User: The target is a gammaproteobacterial protein containing the N-terminal domain of the thiol:disulfide interchange protein DsbD. Its sequence is: MSPSLAPWVAALLLIPFGAAAADTSKVVLDPRVEAHSDGTRELVIDARIEPGWILYASDFEQPQIGPRAARVILAGGEQAQGTLRSVAPREGHGRSFAGEYRYTYFSERGQLRLPIAAGSTPVNGTLRAQVCFEESGLCELVQQEIAAR

The starting binder is this nanobody: EVQLVESGGGVVQPGGSLRLSCAASGFTIFHFVMSWVRQAPGKGPEWVSSISQFEGPTLYADSVKGRFTISRDNSKNTLYLQMNSLRPEDTALYYCARDNDLGSDPWDFEDVLHSSQGTLVTVSS

Structure prediction before any mutation:
Amino acid sequence: MSPSLAPWVAALLLIPFGAAAADTSKVVLDPRVEAHSDGTRELVIDARIEPGWILYASDFEQPQIGPRAARVILAGGEQAQGTLRSVAPREGHGRSFAGEYRYTYFSERGQLRLPIAAGSTPVNGTLRAQVCFEESGLCELVQQEIAAR
Amino acid sequence: EVQLVESGGGVVQPGGSLRLSCAASGFTIFHFVMSWVRQAPGKGPEWVSSISQFEGPTLYADSVKGRFTISRDNSKNTLYLQMNSLRPEDTALYYCARDNDLGSDPWDFEDVLHSSQGTLVTVSS
């Protein structure tokens, strides 16, 4: 377990003390574009999630009070041709004082896919999502820019 | 250590206003759903209001909608409940709570209710 975290922690050590609290380093994204022979494309985002954390997926109805579903916001000039899809997420159920809800999530690894219009690379955008530490319920916002090739 | 300290309660006449505060330590309220819960004498706990983690939305029980406003000041790590147009049925011990967004864990509710004293609001003429 520890050796697989070392490169991840080393990348985190390049971030200075006192970095803004709005960002998170609990997930590493590996975005790419998959082009198909029929001319269609998908934005594919592989995610590696820090042990003990979960990343909420995209395949659930976001409750008014509760977890945030993952979304991709494409840069100007890029156009989605479908909704963000999660590949094989796990299902969970939660409860707040405000009510009960269902969600989907990833642990350890995840993959998100978004059909996109034909065009050049890189395809630029931002992933907005939520990660939480499963044991404590501590949650952090994921707001990471992506440049998929 | 997680701590929540409520304050700002008192005695007020019907139609009056109070602002409750909940100072949090040991965690950062921005990262959690935060809620107000009240318990009237001889009754069970009743949910009042929630504010979602980050800069998400707020939600209110029907009995307080339009009269109460939940908010927070992240720089002070403090949750607030502005209570206007108070009624005798609002008389209760008020607690702030860190709501568990990963699921319904009844132990998390009991931890909050057992770990703080709340602040008493009495609405009477």
């Amino acid at each position: 377990m520890s050796p697989s975290l070392a490169p991840w922690v080393a990348a985190l050590l390049l971030i200075p003390f006192g970095a803004a609290a709005a960002d998170t380093s609990k997930v590493v994204l590996d975005p790419r574009v998959e082009a198909h022979s029929d001319g269609t494309r998908e934005l594919v985002i592989d995610a590696r999630i820090e042990p003990g954390w979960i990343l909420y997926a995209s395949d659930f109805e976001q409750p008014q009070i509760g977890p945030r579903a993952a979304r991709v916001i494409l840069a100007g000039g890029e156009q989605a041709q479908g909704t963000l899809r999660s590949v094989a997420p796990r299902e969970g159920h939660g409860r707040s004082f405000a009510g009960e809800y269902r969600y989907t999530y990833f642990s350890e690894r995840g993959q998100l896919r978004l059909p996109i219009a034909a065009g050049s690379t890189p395809v630029n955008g931002t992933l907005r999502a939520q990660v939480c530490f499963e044991e404590s319920g501590l949650c952090e916002l994921v707001q990471q820019e992506i440049a998929a090739r | 250590e997680v701590q929540l300290v409520e304050s700002g309660g008192g005695v007020v006449q019907p139609g009056g206003s109070l602002r409750l505060s909940c100072a949090a330590s040991g965690f950062t309220i921005f990262h959690f759903v935060m809620s107000w819960v009240r318990q009237a004498p001889g009754k069970g706990p009743e949910w009042v209001s929630s504010i979602s983690q980050f800069e998400g939305p707020t939600l209110y029980a029907d009995s307080v909608k339009g009269r109460f406003t939940i908010s927070r000041d992240n720089s002070k790590n403090t949750l607030y409940l502005q209570m206007n147009s108070l009624r005798p049925e609002d008389t209760a011990l008020y607690y702030c709570a860190r709501d568990n967004d990963l699921g319904s864990d009844p132990w998390d509710f009991e931890d909050v209710l057992h770990s703080s004293q709340g602040t008493l609001v009495t609405v009477s003429s």

Which site does it cover?

Reply: It sits across several strands and loops, meeting the target around I65, around F97 and along the strand from L138 to L141. Numbering is sequential along each chain and follows no antibody scheme. All structures and binding effects here are computed rather than measured. Each variant is built on and compared with the working design, the best so far.

User: What does G56D do to the nanobody?

Reply: It ranks far worse. G56 only grazes target R68, and with aspartate there is no reliable pose. Despite the nearby opposite charge, this loop may need glycine's small size or backbone freedom.

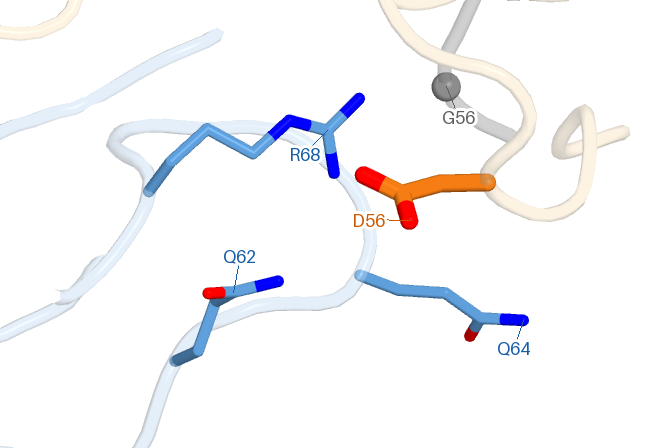
G56D is overlaid on the earlier pose near target Q62, Q64 and R68, with the old side chain gray, the new one orange and target residues blue. Here and below, any dashes link polar atoms that lie close in one sampled model; the discussion ignores those that don't recur across predictions.

User: What about S50N?

Reply: Predicted binding is greatly reduced. S50 rests against target I65, whereas the asparagine variant cannot be placed with confidence. The larger amide may not fit beside that hydrophobic side chain.

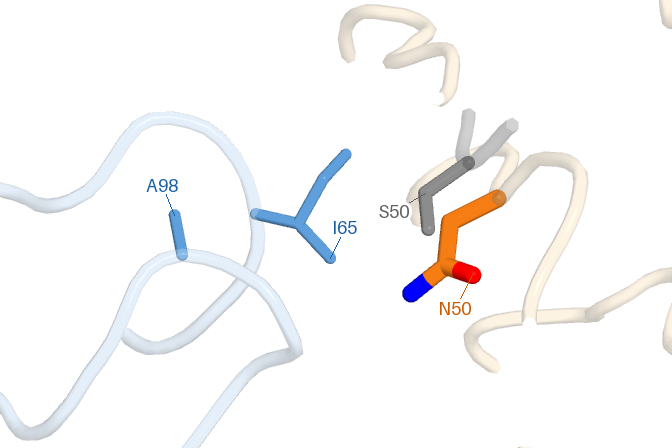
S50N is shown with target I65 and A98.

User: How does S35G+L102F+S104F fare?

Reply: It is computed to be very unfavorable. Beforehand, S35 contacts target F97, L102 meets target I54, C132 and G137, and S104 brushes target R95. Afterward, the pose is uncertain. Removing one side chain and adding two rings could spoil the fit, but no single replacement can be blamed.

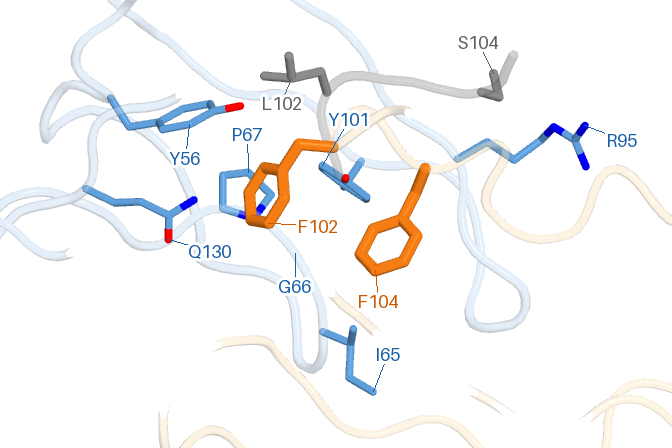
L102F and S104F appear with target residues including Y56, I65, R95 and Y101.

User: And S52N?

Reply: It ranks far better and becomes the working design. S52 only skims the target's Q64 to R68 loop. N52 lies against target I65 and G66 and hydrogen-bonds to the backbone of Q64 and G66, suggesting that the longer amide reaches groups serine cannot. The backbones of binder G56 and T58 also gain bonds to target R68 and Q64, respectively, although binder Q53 loses its bond to target G66.

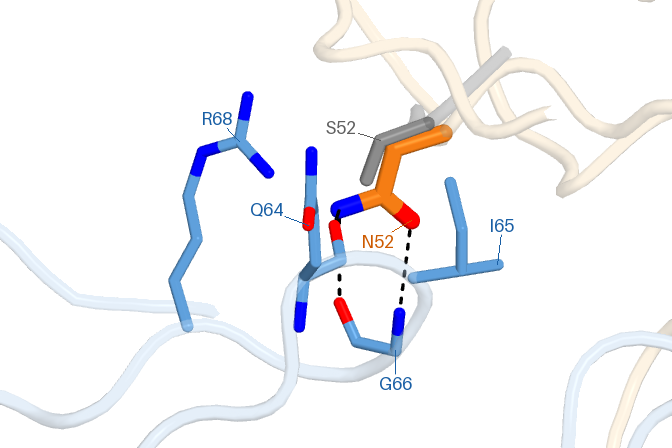
S52N is shown beside target Q64, I65, G66 and R68.

User: What happens with F32Y?

Reply: Predicted binding is essentially unchanged, so F32 stays. Either ring lies against target G137 and L138, and the added hydroxyl finds no evident partner. Binder D101 loses a hydrogen bond to the target R95 backbone, at no apparent net cost.

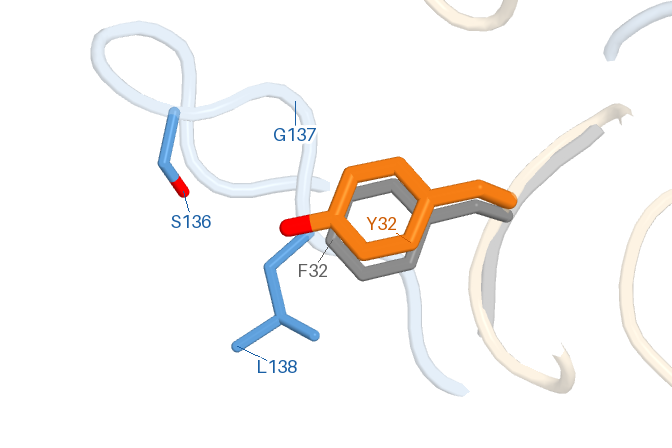
F32Y appears with target S136, G137 and L138.

User: What is the effect of P57S+D101P+G103K?

Reply: The predicted effect is positive, and all three replacements are carried forward. S57 touches target Q64 more lightly than proline does. D101 contacts target G94 and bonds to the R95 backbone, while P101 meets target S96 and bonds to R95 backbone to backbone. K103 trades glycine's backbone bond with target E134 for packing and a salt bridge with E135.

Elsewhere, binder F32 gains target S136, and binder Q53 gains target C139 and recovers its G66 bond, while backbone bonds to target R68 disappear. Proline may stiffen the binder's long third loop as lysine adds a complementary charge, but their contributions are not isolated.

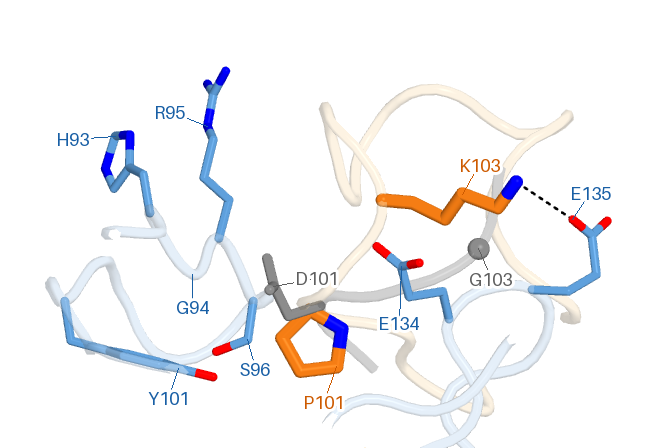
D101P and G103K are shown with target residues including G94, R95, S96, E134 and E135.

User: How does F32Y do on this background?

Reply: It ranks about the same and is not kept. Both rings cover target S136, G137 and L138, so the shared aromatic surface seems sufficient.

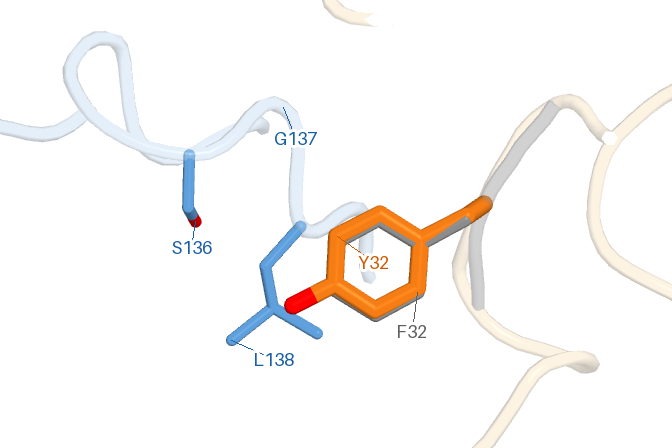
F32Y is drawn beside target S136, G137 and L138.

User: What about Q53R+R98Y+L102Y?

Reply: Predicted binding is sharply reduced, and the pose shifts. Q53 bonds to target G66 and Q130 and touches C139, whereas R53 bonds to the target Q64 backbone. Position 98 loses its faint contact with target S136. L102 sits against target I54, Y103 and E134, but Y102 moves to target C139 and E140. Binder H31 loses its hold on target L138 and C139, so the rearranged loop may displace it from that strand. Which replacement drives this is unresolved.

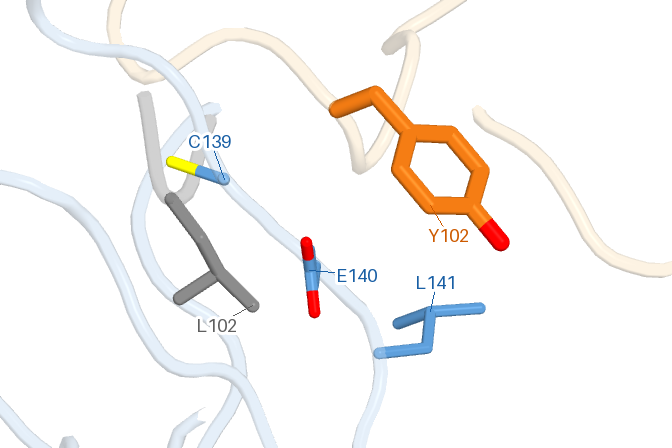
L102Y appears near target C139, E140 and L141, with the old binder overlaid on the new pose.

User: And P101W?

Reply: The predicted effect is strongly negative. Tryptophan keeps proline's contacts with target R95 and S96 and adds Y56, G66, P67, Y101 and C132. However, binder E55 loses its salt bridge to target R68, binder N100 its bond to target E134, and binder F32 its contact with target S136. Accommodating the large ring may disturb more than it contributes.

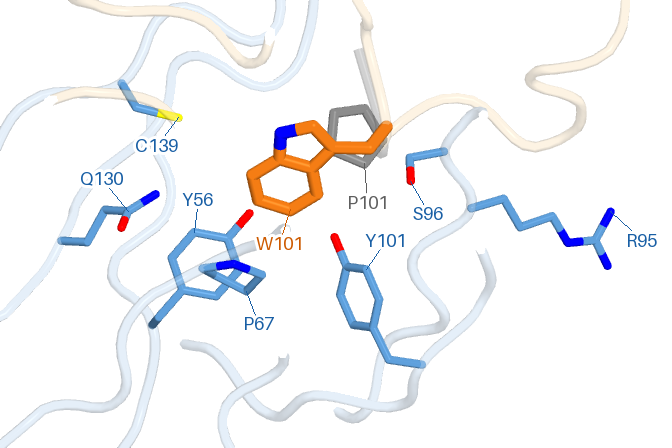
P101W is shown among target residues including Y56, P67, R95, S96 and Y101.

User: How does S35H+L102D+D105F compare?

Reply: It ranks much worse, with a shifted pose. H35 has less contact with target F97 than serine has, D102 gives up leucine's packing, and F105 lacks aspartate's light touch on target R95. Binder V37 and W47 also lose target F97 and A98, respectively. Crowding near target F97 and putting a charge on a largely hydrophobic patch are both plausible causes.

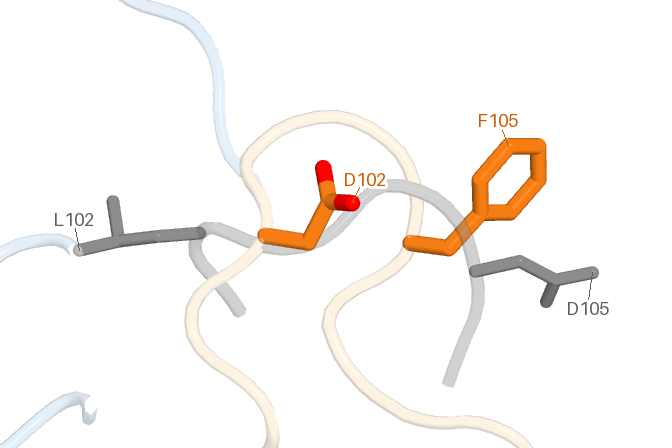
L102D and D105F are shown with the old binder overlaid on the new pose and no target residue close enough to draw.

User: What does V33T+R98V+V112T do?

Reply: It is computed to be unfavorable. T33 loosens valine's contact with target I65, V98 meets target W8 in place of arginine's slight contact with S136, and position 112 stays against target F97. The pose moves, creating a salt bridge from binder D105 to target R95 but breaking the backbone pairing of binder H31 with target C139. Polar threonines may suit these hydrophobic contacts less well, though R98V could also be responsible.

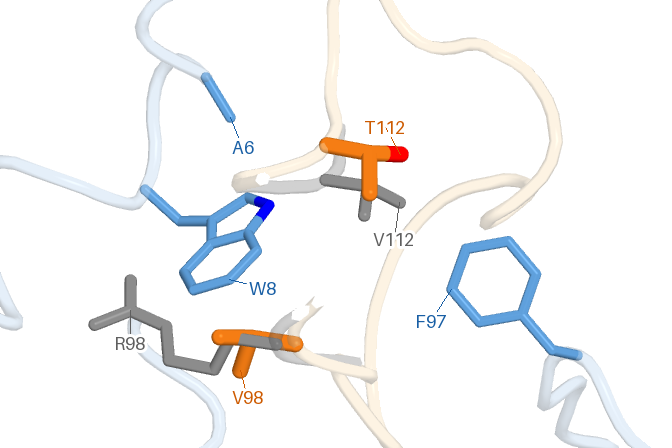
V112T and R98V appear with target A6, W8 and F97, with the old binder overlaid on the new pose.

User: What about F54L?

Reply: Predicted binding is improved, and L54 joins the working design. Leucine keeps phenylalanine's contacts with target Q130, C139, E140 and L141 but releases R68, which now hydrogen-bonds to binder S57. The smaller hydrophobic side chain may cover the strand while leaving the arginine room for a polar partner. The gain comes despite binder Q53 losing its bond to target G66 and binder K103 its packing against target E135.

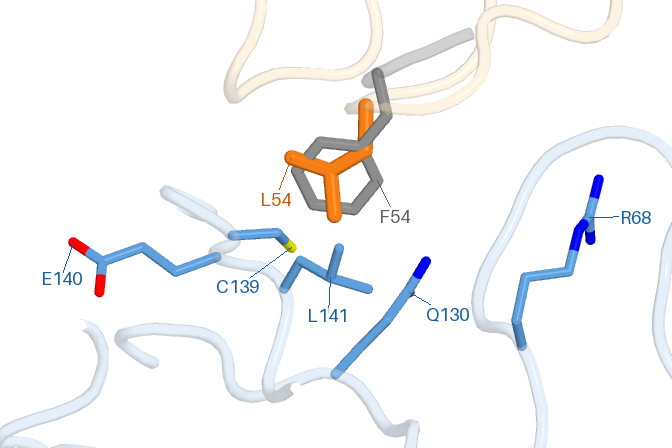
F54L is shown with target R68, Q130, C139, E140 and L141.

User: And S50L?

Reply: This variant ranks far worse. Leucine retains serine's contact with target I65 and adds A98, but binder V33, N52 and S57 lose contacts with target I65, G66 and R68, respectively. Together with S50N, this suggests too little room for a larger side chain, polar or not.

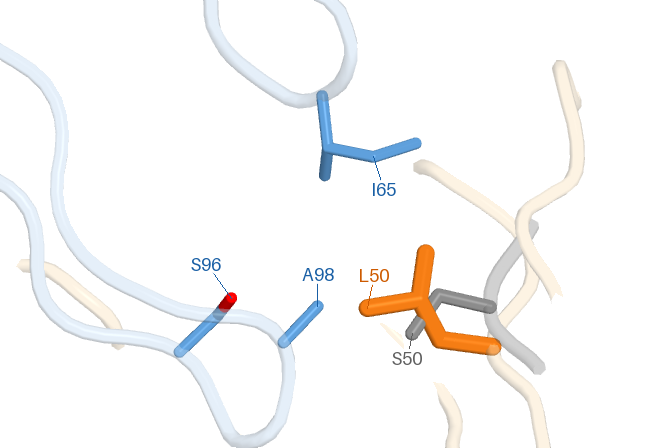
S50L appears beside target I65 and A98.

User: What happens with N100L?

Reply: Predicted binding is reduced. N100 hydrogen-bonds to the backbone of target E134, E135 and G137 and nestles against S136 and G137. Leucine merely grazes target S136, and binder F32 and P101 lose packing too. Its side chain is similar in size but cannot form hydrogen bonds, which probably explains the loss.

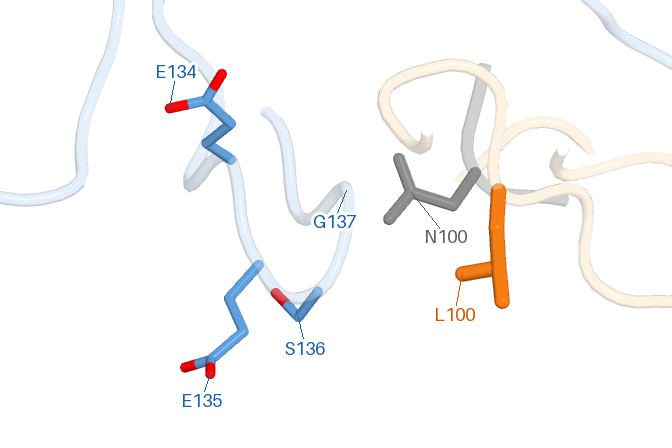
N100L is drawn with target E134, E135, S136 and G137.

User: How does H31N fare?

Reply: The predicted effect is neutral, so H31 remains. Asparagine reproduces histidine's packing against target L138 and its hydrogen bonding to the C139 backbone. Either polar side chain appears to serve, and part of the bonding comes from the binder's own backbone.

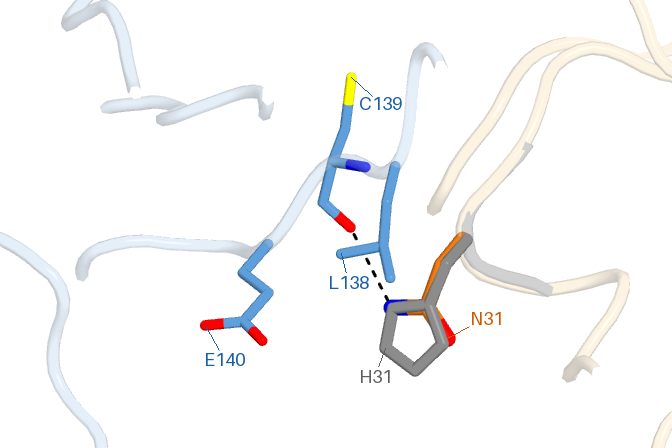
H31N is shown beside target L138, C139 and E140.

User: What does P101W do now that L54 is present?

Reply: It ranks worse. Proline's backbone bond to target R95 and packing against S96 give way to glancing contacts with those residues and nearby target tyrosines. Binder N100 again loses its bond to target E134, along with its packing against G137. On both backgrounds, tryptophan seems to unsettle its neighbor.

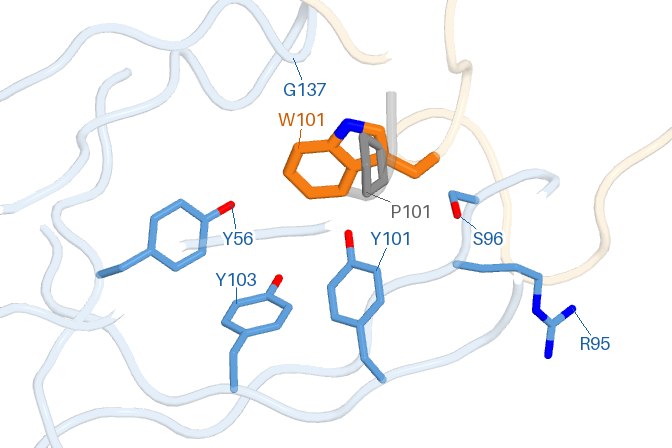
P101W appears with target Y56, R95, S96, Y101, Y103 and G137.

User: And S50A?

Reply: Predicted binding is about unchanged, and S50 stays. Alanine contacts target I65 just as serine does. Given the asparagine and leucine results, small size appears to matter here more than the hydroxyl.

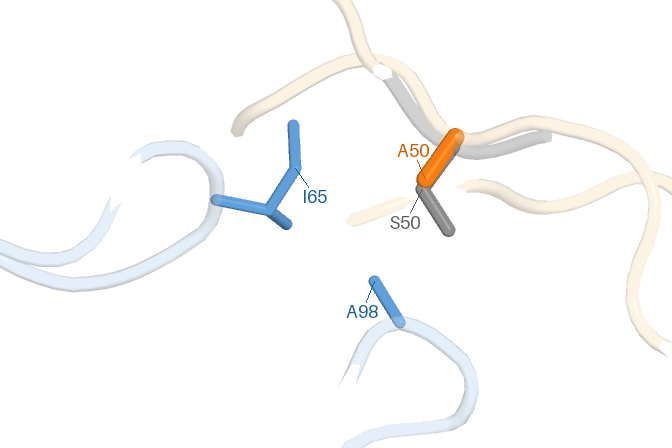
S50A is shown with target I65 and A98.

User: Which design is best overall?

Reply: The one carrying S52N+F54L+P57S+D101P+G103K, which ranks far better than the start and has a confidently predicted interface. Its sequence is: EVQLVESGGGVVQPGGSLRLSCAASGFTIFHFVMSWVRQAPGKGPEWVSSINQLEGSTLYADSVKGRFTISRDNSKNTLYLQMNSLRPEDTALYYCARDNPLKSDPWDFEDVLHSSQGTLVTVSS

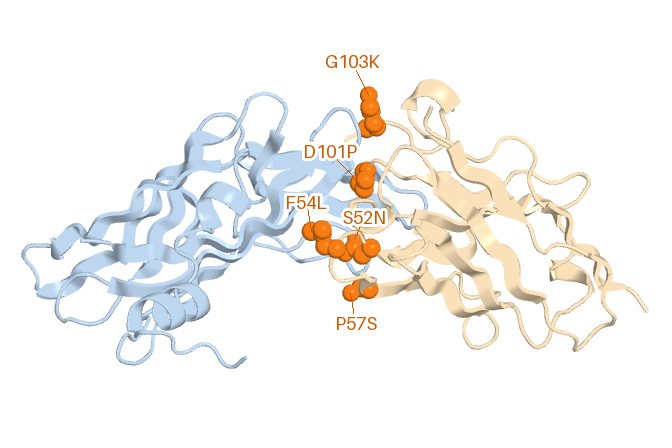
The final complex shows the target in pale blue, the binder in pale orange and side chains that differ from the start as orange spheres.

User: What does this target want from a binder?

Reply: The predictions favor amides that reach exposed target backbone: binder N52 at the loop around G66, and binder N100 at the turn from E134 to G137. Along the adjoining target strand, they prefer leucine to phenylalanine at binder position 54, and accept histidine or asparagine at 31 and phenylalanine or tyrosine at 32.

Hydrophobic packing supports the modelled interface, with binder V33 and L59 on target I65, binder V37, W47, W107 and V112 around target F97, and binder L102 on target I54 and Y103. Binder E55 and K103 pair with the opposite charges of target R68 and E135. Binder S57, P101 and K103 are favored as a set.

On the binder, the predictions favor keeping position 50 as small as serine or alanine and avoiding aspartate at 56, leucine at 100 and tryptophan at 101. Every variant replacing L102 ranks far worse, though always alongside other replacements. Extra bulk tends to be disfavored when its new contacts come at the expense of existing ones.